# Side-chain swaps in a nanobody against a DUF3168 protein

The starting design was a nanobody (VHH) modelled against a DUF3168 domain-containing protein from Pandoraea.

Target sequence: MIEPLITGALAGIASGRVFNATAPANAQRPYAIFQKVGGQDASSLDGLAERMNARVQFVVWANTAKEAATVMRQVMVSLCGDELKGVPVGAPVGLHEPDTDWYGERLDISFWFTP

Starting nanobody: EVQLVESGGGLVQPGGSLTLSCAASGFTGTFNFMAWYRQAPGKKRELVAGIVGESFWWYADSVKGRFTISRDNAKNSVYLQMNSLRAEDTAVYYCAAFQLDSDGMFAAWYWGQGTLVTVSS

Numbering runs sequentially along each chain, without an antibody scheme. Every structure and every effect on binding described here was computed rather than measured.

The nanobody's CDR2 residues V52, F56 and W58 covered a target helix (R73 to C80) and the nearby stretch from P88 to P92. F33 of CDR1 and F98 of CDR3 met target V87, while framework residues Y37, R45 and L47 lay along target C80 to D82. Farther along, CDR3 reached the target strands bearing G39, N53 and W112.

Each mutant was made from the best design so far, the incumbent, and compared with it. Swaps always name nanobody residues.

## 1. W57T/M105F

W57T/M105F was predicted to boost binding greatly. In CDR2, W57 had lacked a steady partner, whereas T57 made a backbone hydrogen bond to target R73. In CDR3, F105 kept methionine's contacts with target G39 and N53 but exchanged Q40 and W112 for G38 and R55. A flat ring plausibly suits a strand surface left open by glycines.

Nearby, nanobody D103 gained a backbone hydrogen bond to target R55, and F106 replaced L100 and A107 against target W112. Both swaps were carried forward, their separate shares unknown.

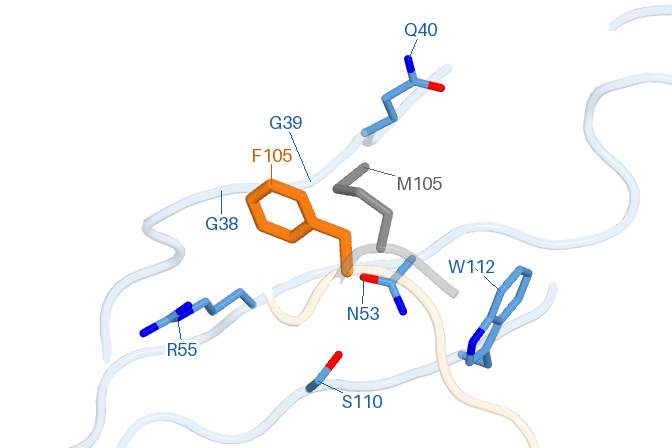
M105F near target G38, G39, N53 and R55, with the old side chain gray, the new one orange and target residues blue. Each close-up shows one of several predicted models, with close polar atoms joined by dashes; the description keeps to bonds found in a majority of the models.

## 2. F98L

The F98L mutant was far less likely to bind, by the model. This CDR3 phenylalanine had rested on target V87, and with leucine the nanobody could not be placed reliably. The ring's size or shape probably mattered beyond hydrophobicity alone.

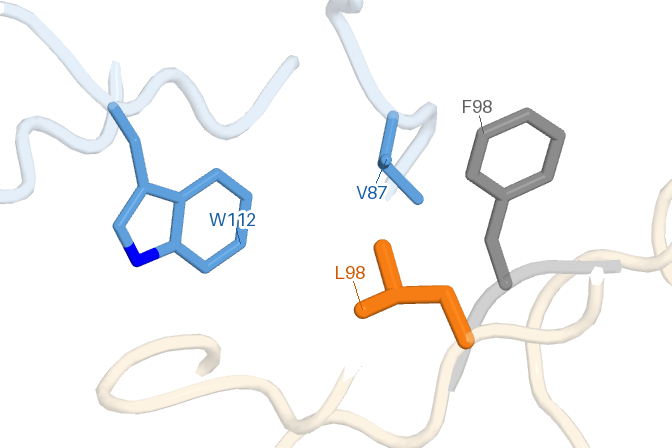
F98L beside target V87 and W112.

## 3. W58N/F105L

Together, W58N/F105L were predicted to destabilize the complex severely. W58 had spanned target R73, M76, V77, C80 and P88, while F105 had covered the strands. With both rings gone, no dependable pose emerged, and the loss could not be assigned to either swap.

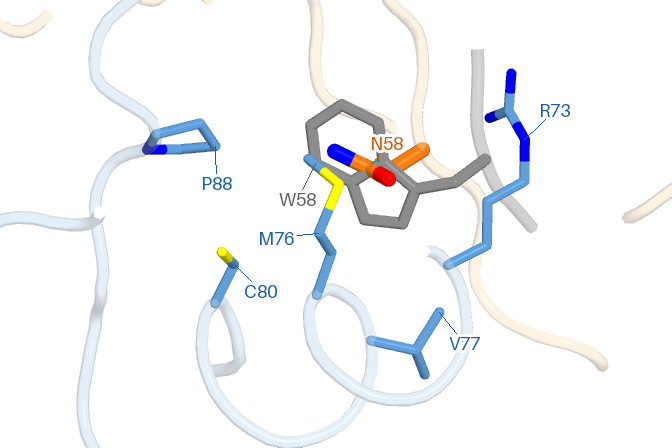
W58N among target R73, M76, V77, C80 and P88.

## 4. F106P

F106P was predicted to improve binding substantially. Phenylalanine at this CDR3 position had touched only target W112. Proline lay against target N53, S110, F111 and W112 and made a backbone hydrogen bond to W112. Because proline restricts the backbone, it may have held the loop in a shape that fitted the strand. This mutant became the incumbent.

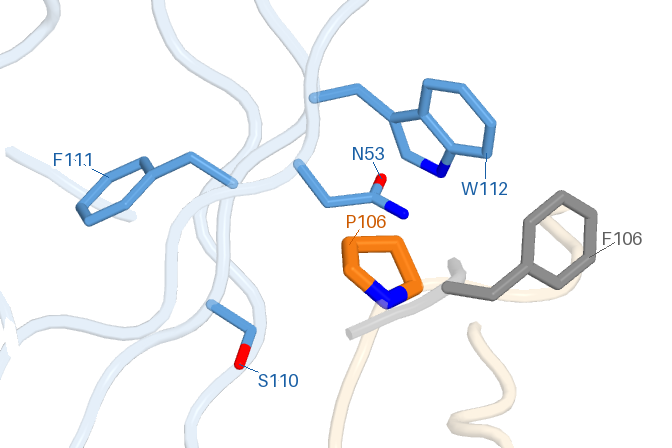
F106P with target N53, S110, F111 and W112.

## 5. W58R

W58R was predicted to diminish binding sharply. Tryptophan's broad contact with the target helix and P88 gave way to an uncertain placement. Arginine likely made a poor cover for nonpolar target M76 and V77, and would bring positive charge near R73.

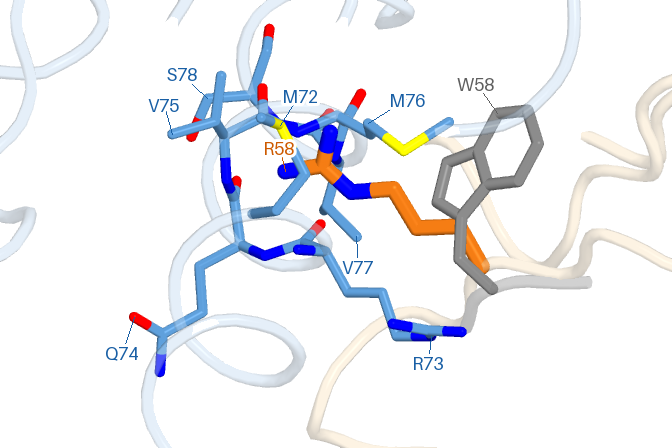
W58R, laid onto the earlier design's pose, near target R73, M76 and V77.

## 6. F56D

By the model, F56D made the nanobody much less likely to bind. The CDR2 ring had nestled against target R73, M76, A91 and P92, and the mutant found no convincing pose. Burying a short, charged side chain on this mostly nonpolar patch was probably costly, even with an arginine nearby.

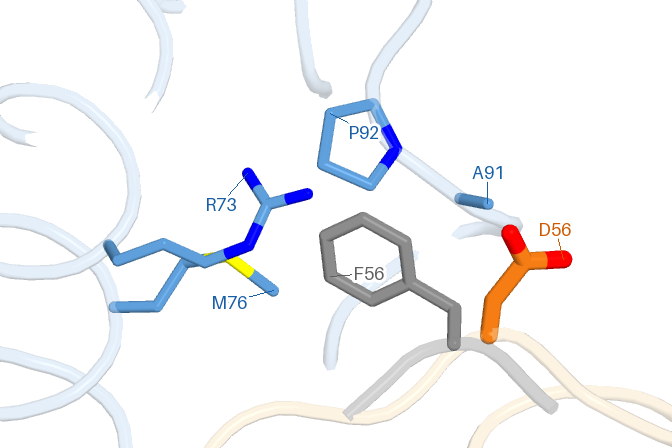
F56D beside target R73, M76, A91 and P92.

## 7. F105D

F105D was predicted to impair binding. Phenylalanine had covered target G38, G39, N53 and R55, but aspartate retained only N53. No salt bridge to target R55 appeared, suggesting that this site rewarded surface coverage more than an opposite charge.

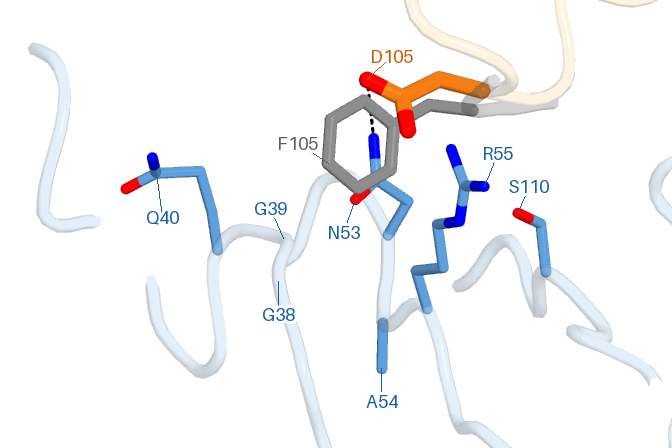
F105D near target G38, G39, N53 and R55.

## 8. F56W

The F56W swap was predicted to destabilize the complex. Tryptophan touched target R73, M76, A91 and P92 just as phenylalanine had, so the contacts did not explain the loss. The larger ring may have fitted less comfortably.

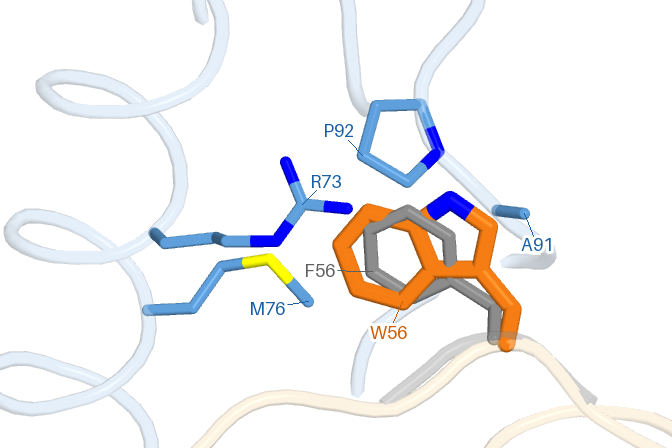
F56W with target R73, M76, A91 and P92.

## 9. F56I/L100R

F56I/L100R was predicted to impair binding severely. F56 had occupied its patch beside the target helix, and L100 of CDR3 had by now settled on target V87 and V89. The mutant had no trustworthy pose. Losing the ring, putting a charge against the valines, or both could have been responsible.

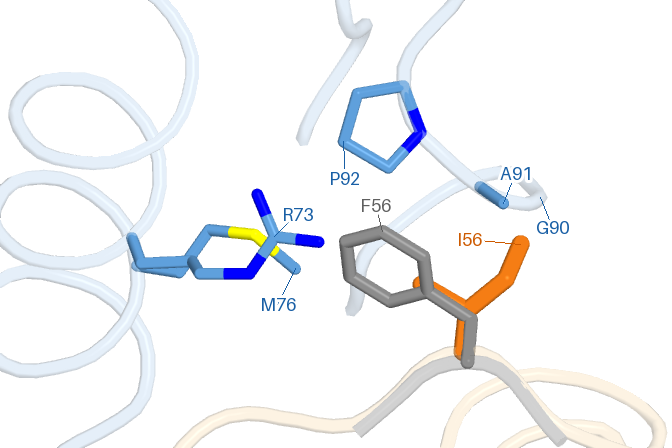
F56I, laid onto the earlier design's pose, near target R73, M76, A91 and P92.

## 10. P106S

With P106S, the nanobody was far less likely to bind, by the model. Proline's packing on the strands and its backbone hydrogen bond to target W112 disappeared, and serine merely grazed target R51.

Nanobody L100 also left target V87 and V89, D103 lost its bond to target R55, and nanobody F98 and A107 moved onto target W112. Such widespread change supported the idea that proline organized CDR3.

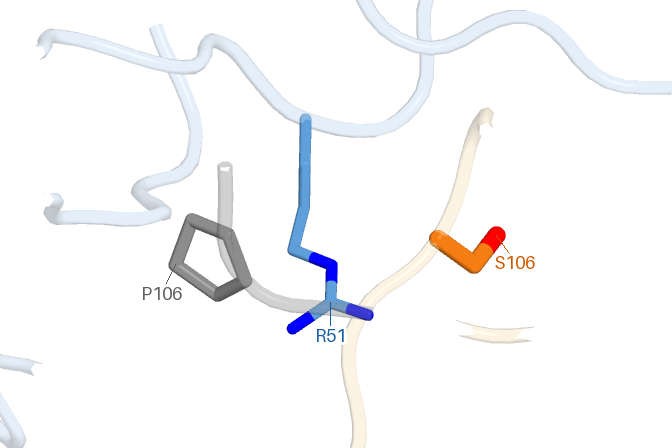
P106S near target R51, with the old binder laid onto the new pose.

## 11. F56M

F56M was predicted to diminish binding. Methionine preserved the contacts with target R73, M76, A91 and P92, leaving no obvious cause. A flexible chain perhaps packed less snugly than a rigid ring.

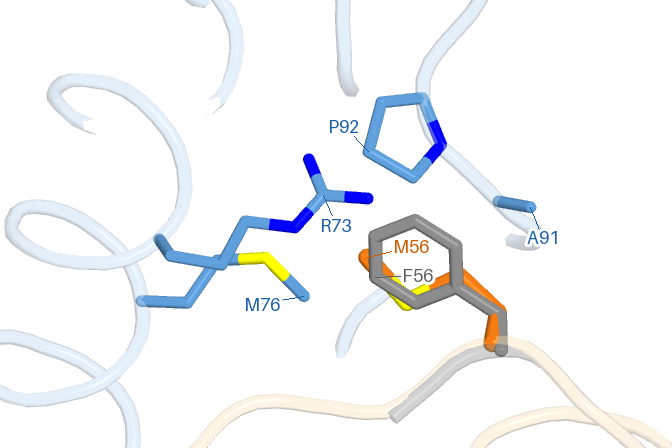
F56M among target R73, M76, A91 and P92.

## 12. W109D

W109D was predicted to stabilize the complex. In the incumbent, this CDR3 tryptophan had leaned on target W112, whereas aspartate only brushed target K85. Nanobody R45 also came close to that lysine, a pairing of like charges.

These contacts did not readily explain the gain, although aspartate may have offset some of the local positive charge. The swap was carried forward.

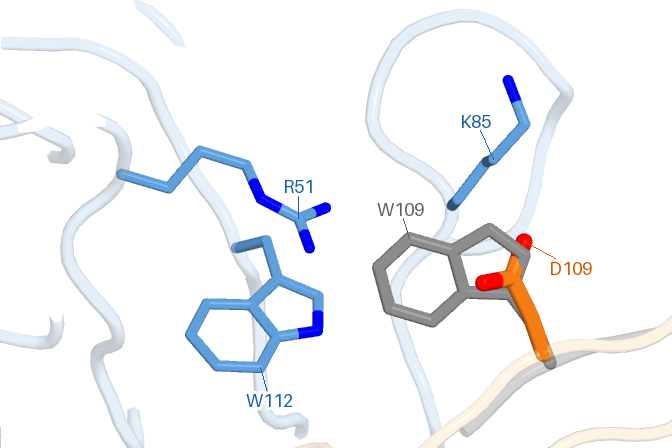
W109D with target R51, K85 and W112.

## 13. V52Y

V52Y was predicted to diminish binding greatly. The CDR2 valine had fitted against target P88 and G90. Tyrosine stayed on G90 and hydrogen-bonded to its backbone but lost P88. The added bond apparently could not compensate for putting a bulky ring where a compact side chain had fitted.

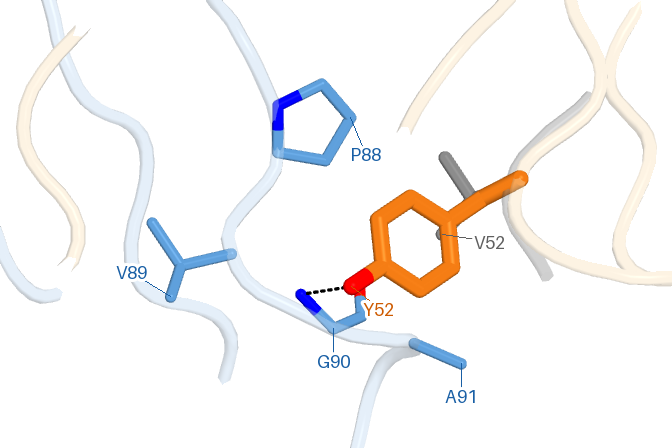
V52Y beside target P88, V89, G90 and A91.

## 14. T57P/F105D

The T57P/F105D mutant was less likely to bind, by the model. Position 57 made only glancing contact with target R73, both before and after. F105 had covered target G38, G39, N53, A54 and R55, while aspartate just skimmed Q40, N53 and S110. This agreed with the loss from F105D alone and left proline's effect unresolved.

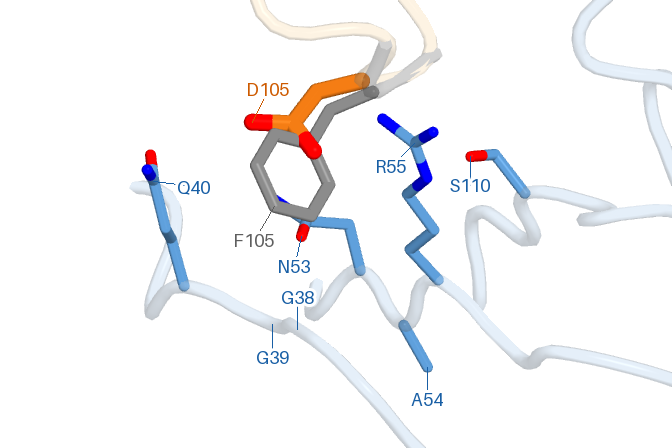
F105D among target G38, G39, Q40, N53, A54, R55 and S110.

## 15. F56I

On its own, F56I was predicted to destabilize the complex greatly. Isoleucine kept target A91 but lost R73, M76 and P92, perhaps because a chain branching close to the backbone could not match the ring's reach. A large predicted loss therefore did not require the L100R of mutant 9.

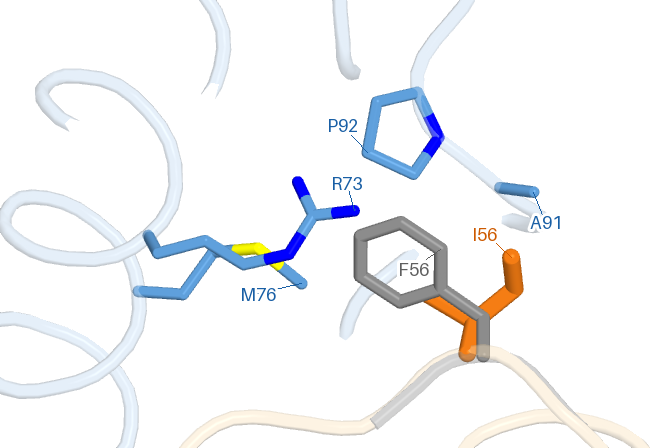
F56I with target R73, M76, A91 and P92.

## 16. F105D/P106S

F105D/P106S was predicted to impair binding. The pair's extensive packing on the strands dwindled to faint contacts, D105 with target N53 and W112, and S106 with W112. Nanobody L100 and A107 shifted onto that tryptophan. The loss was milder than for P106S alone, though against a different incumbent, which cautioned against simply adding the effects of neighboring swaps.

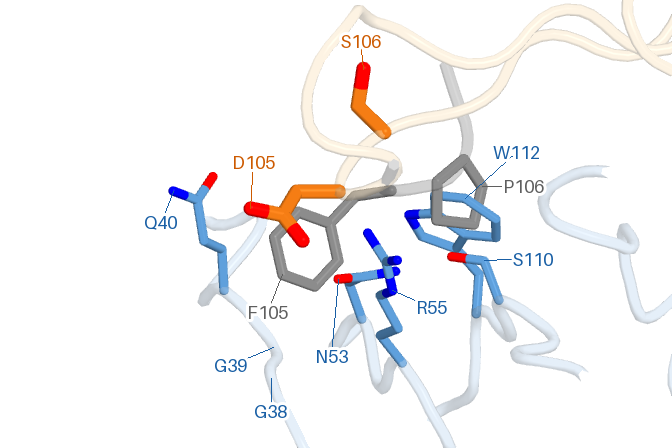
F105D/P106S near target G38, G39, N53, R55, S110 and W112.

## 17. F56N

F56N left the nanobody less likely to bind, by the model. The small, polar asparagine held on to target A91 and gave up R73, M76 and P92. Isoleucine had kept the same contact yet fared worse, so neither contacts nor hydrophobicity alone explained their order.

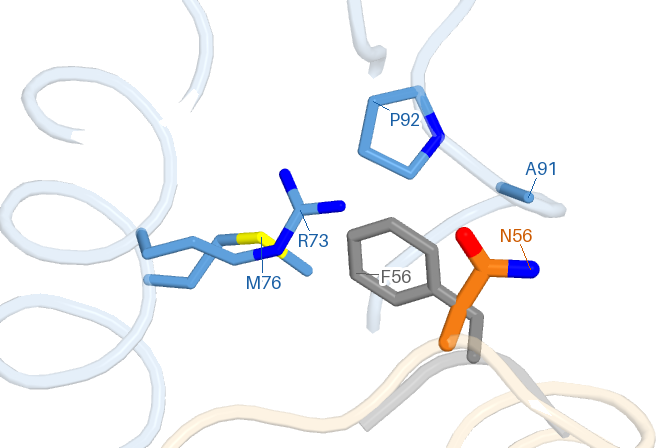
F56N beside target R73, M76, A91 and P92.

## What this target wants from a binder

The best design was mutant 12, carrying W57T/M105F/F106P/W109D. Its interface was modelled with confidence, and it was predicted to bind far better than the start.

Final nanobody: EVQLVESGGGLVQPGGSLTLSCAASGFTGTFNFMAWYRQAPGKKRELVAGIVGESFTWYADSVKGRFTISRDNAKNSVYLQMNSLRAEDTAVYYCAAFQLDSDGFPAADYWGQGTLVTVSS

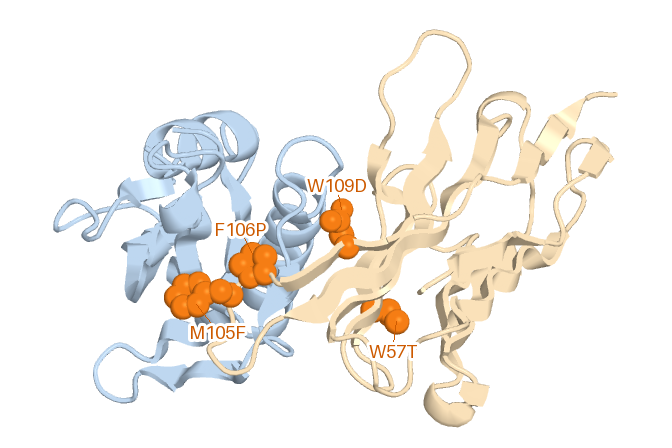
The whole final complex, with the target pale blue, the nanobody pale orange and the side chains of W57T/M105F/F106P/W109D as orange spheres.

Over the target helix and the stretch from V87 to P92, the predictions favored closely fitted nonpolar side chains on the nanobody: compact valine at 52, tryptophan at 58, and phenylalanine at 56 and 98. Position 56 was especially selective, as larger, flexible, branched, polar and charged replacements all fell short. Nanobody F33, L100 and the framework around Y37 also made contact, though none was tested alone.

On the target strands, the predictions favored phenylalanine at nanobody position 105, covering target G38, G39 and N53 to R55, followed by proline at 106 against target S110 to W112. At the edge, aspartate was preferred to tryptophan at nanobody position 109, while the value of T57 was never isolated.

The swaps to avoid, by the model, were those that added bulk at 52, put charge at 56, 58 or 105, shrank the ring at 98 to leucine, or relaxed the proline at 106 to serine.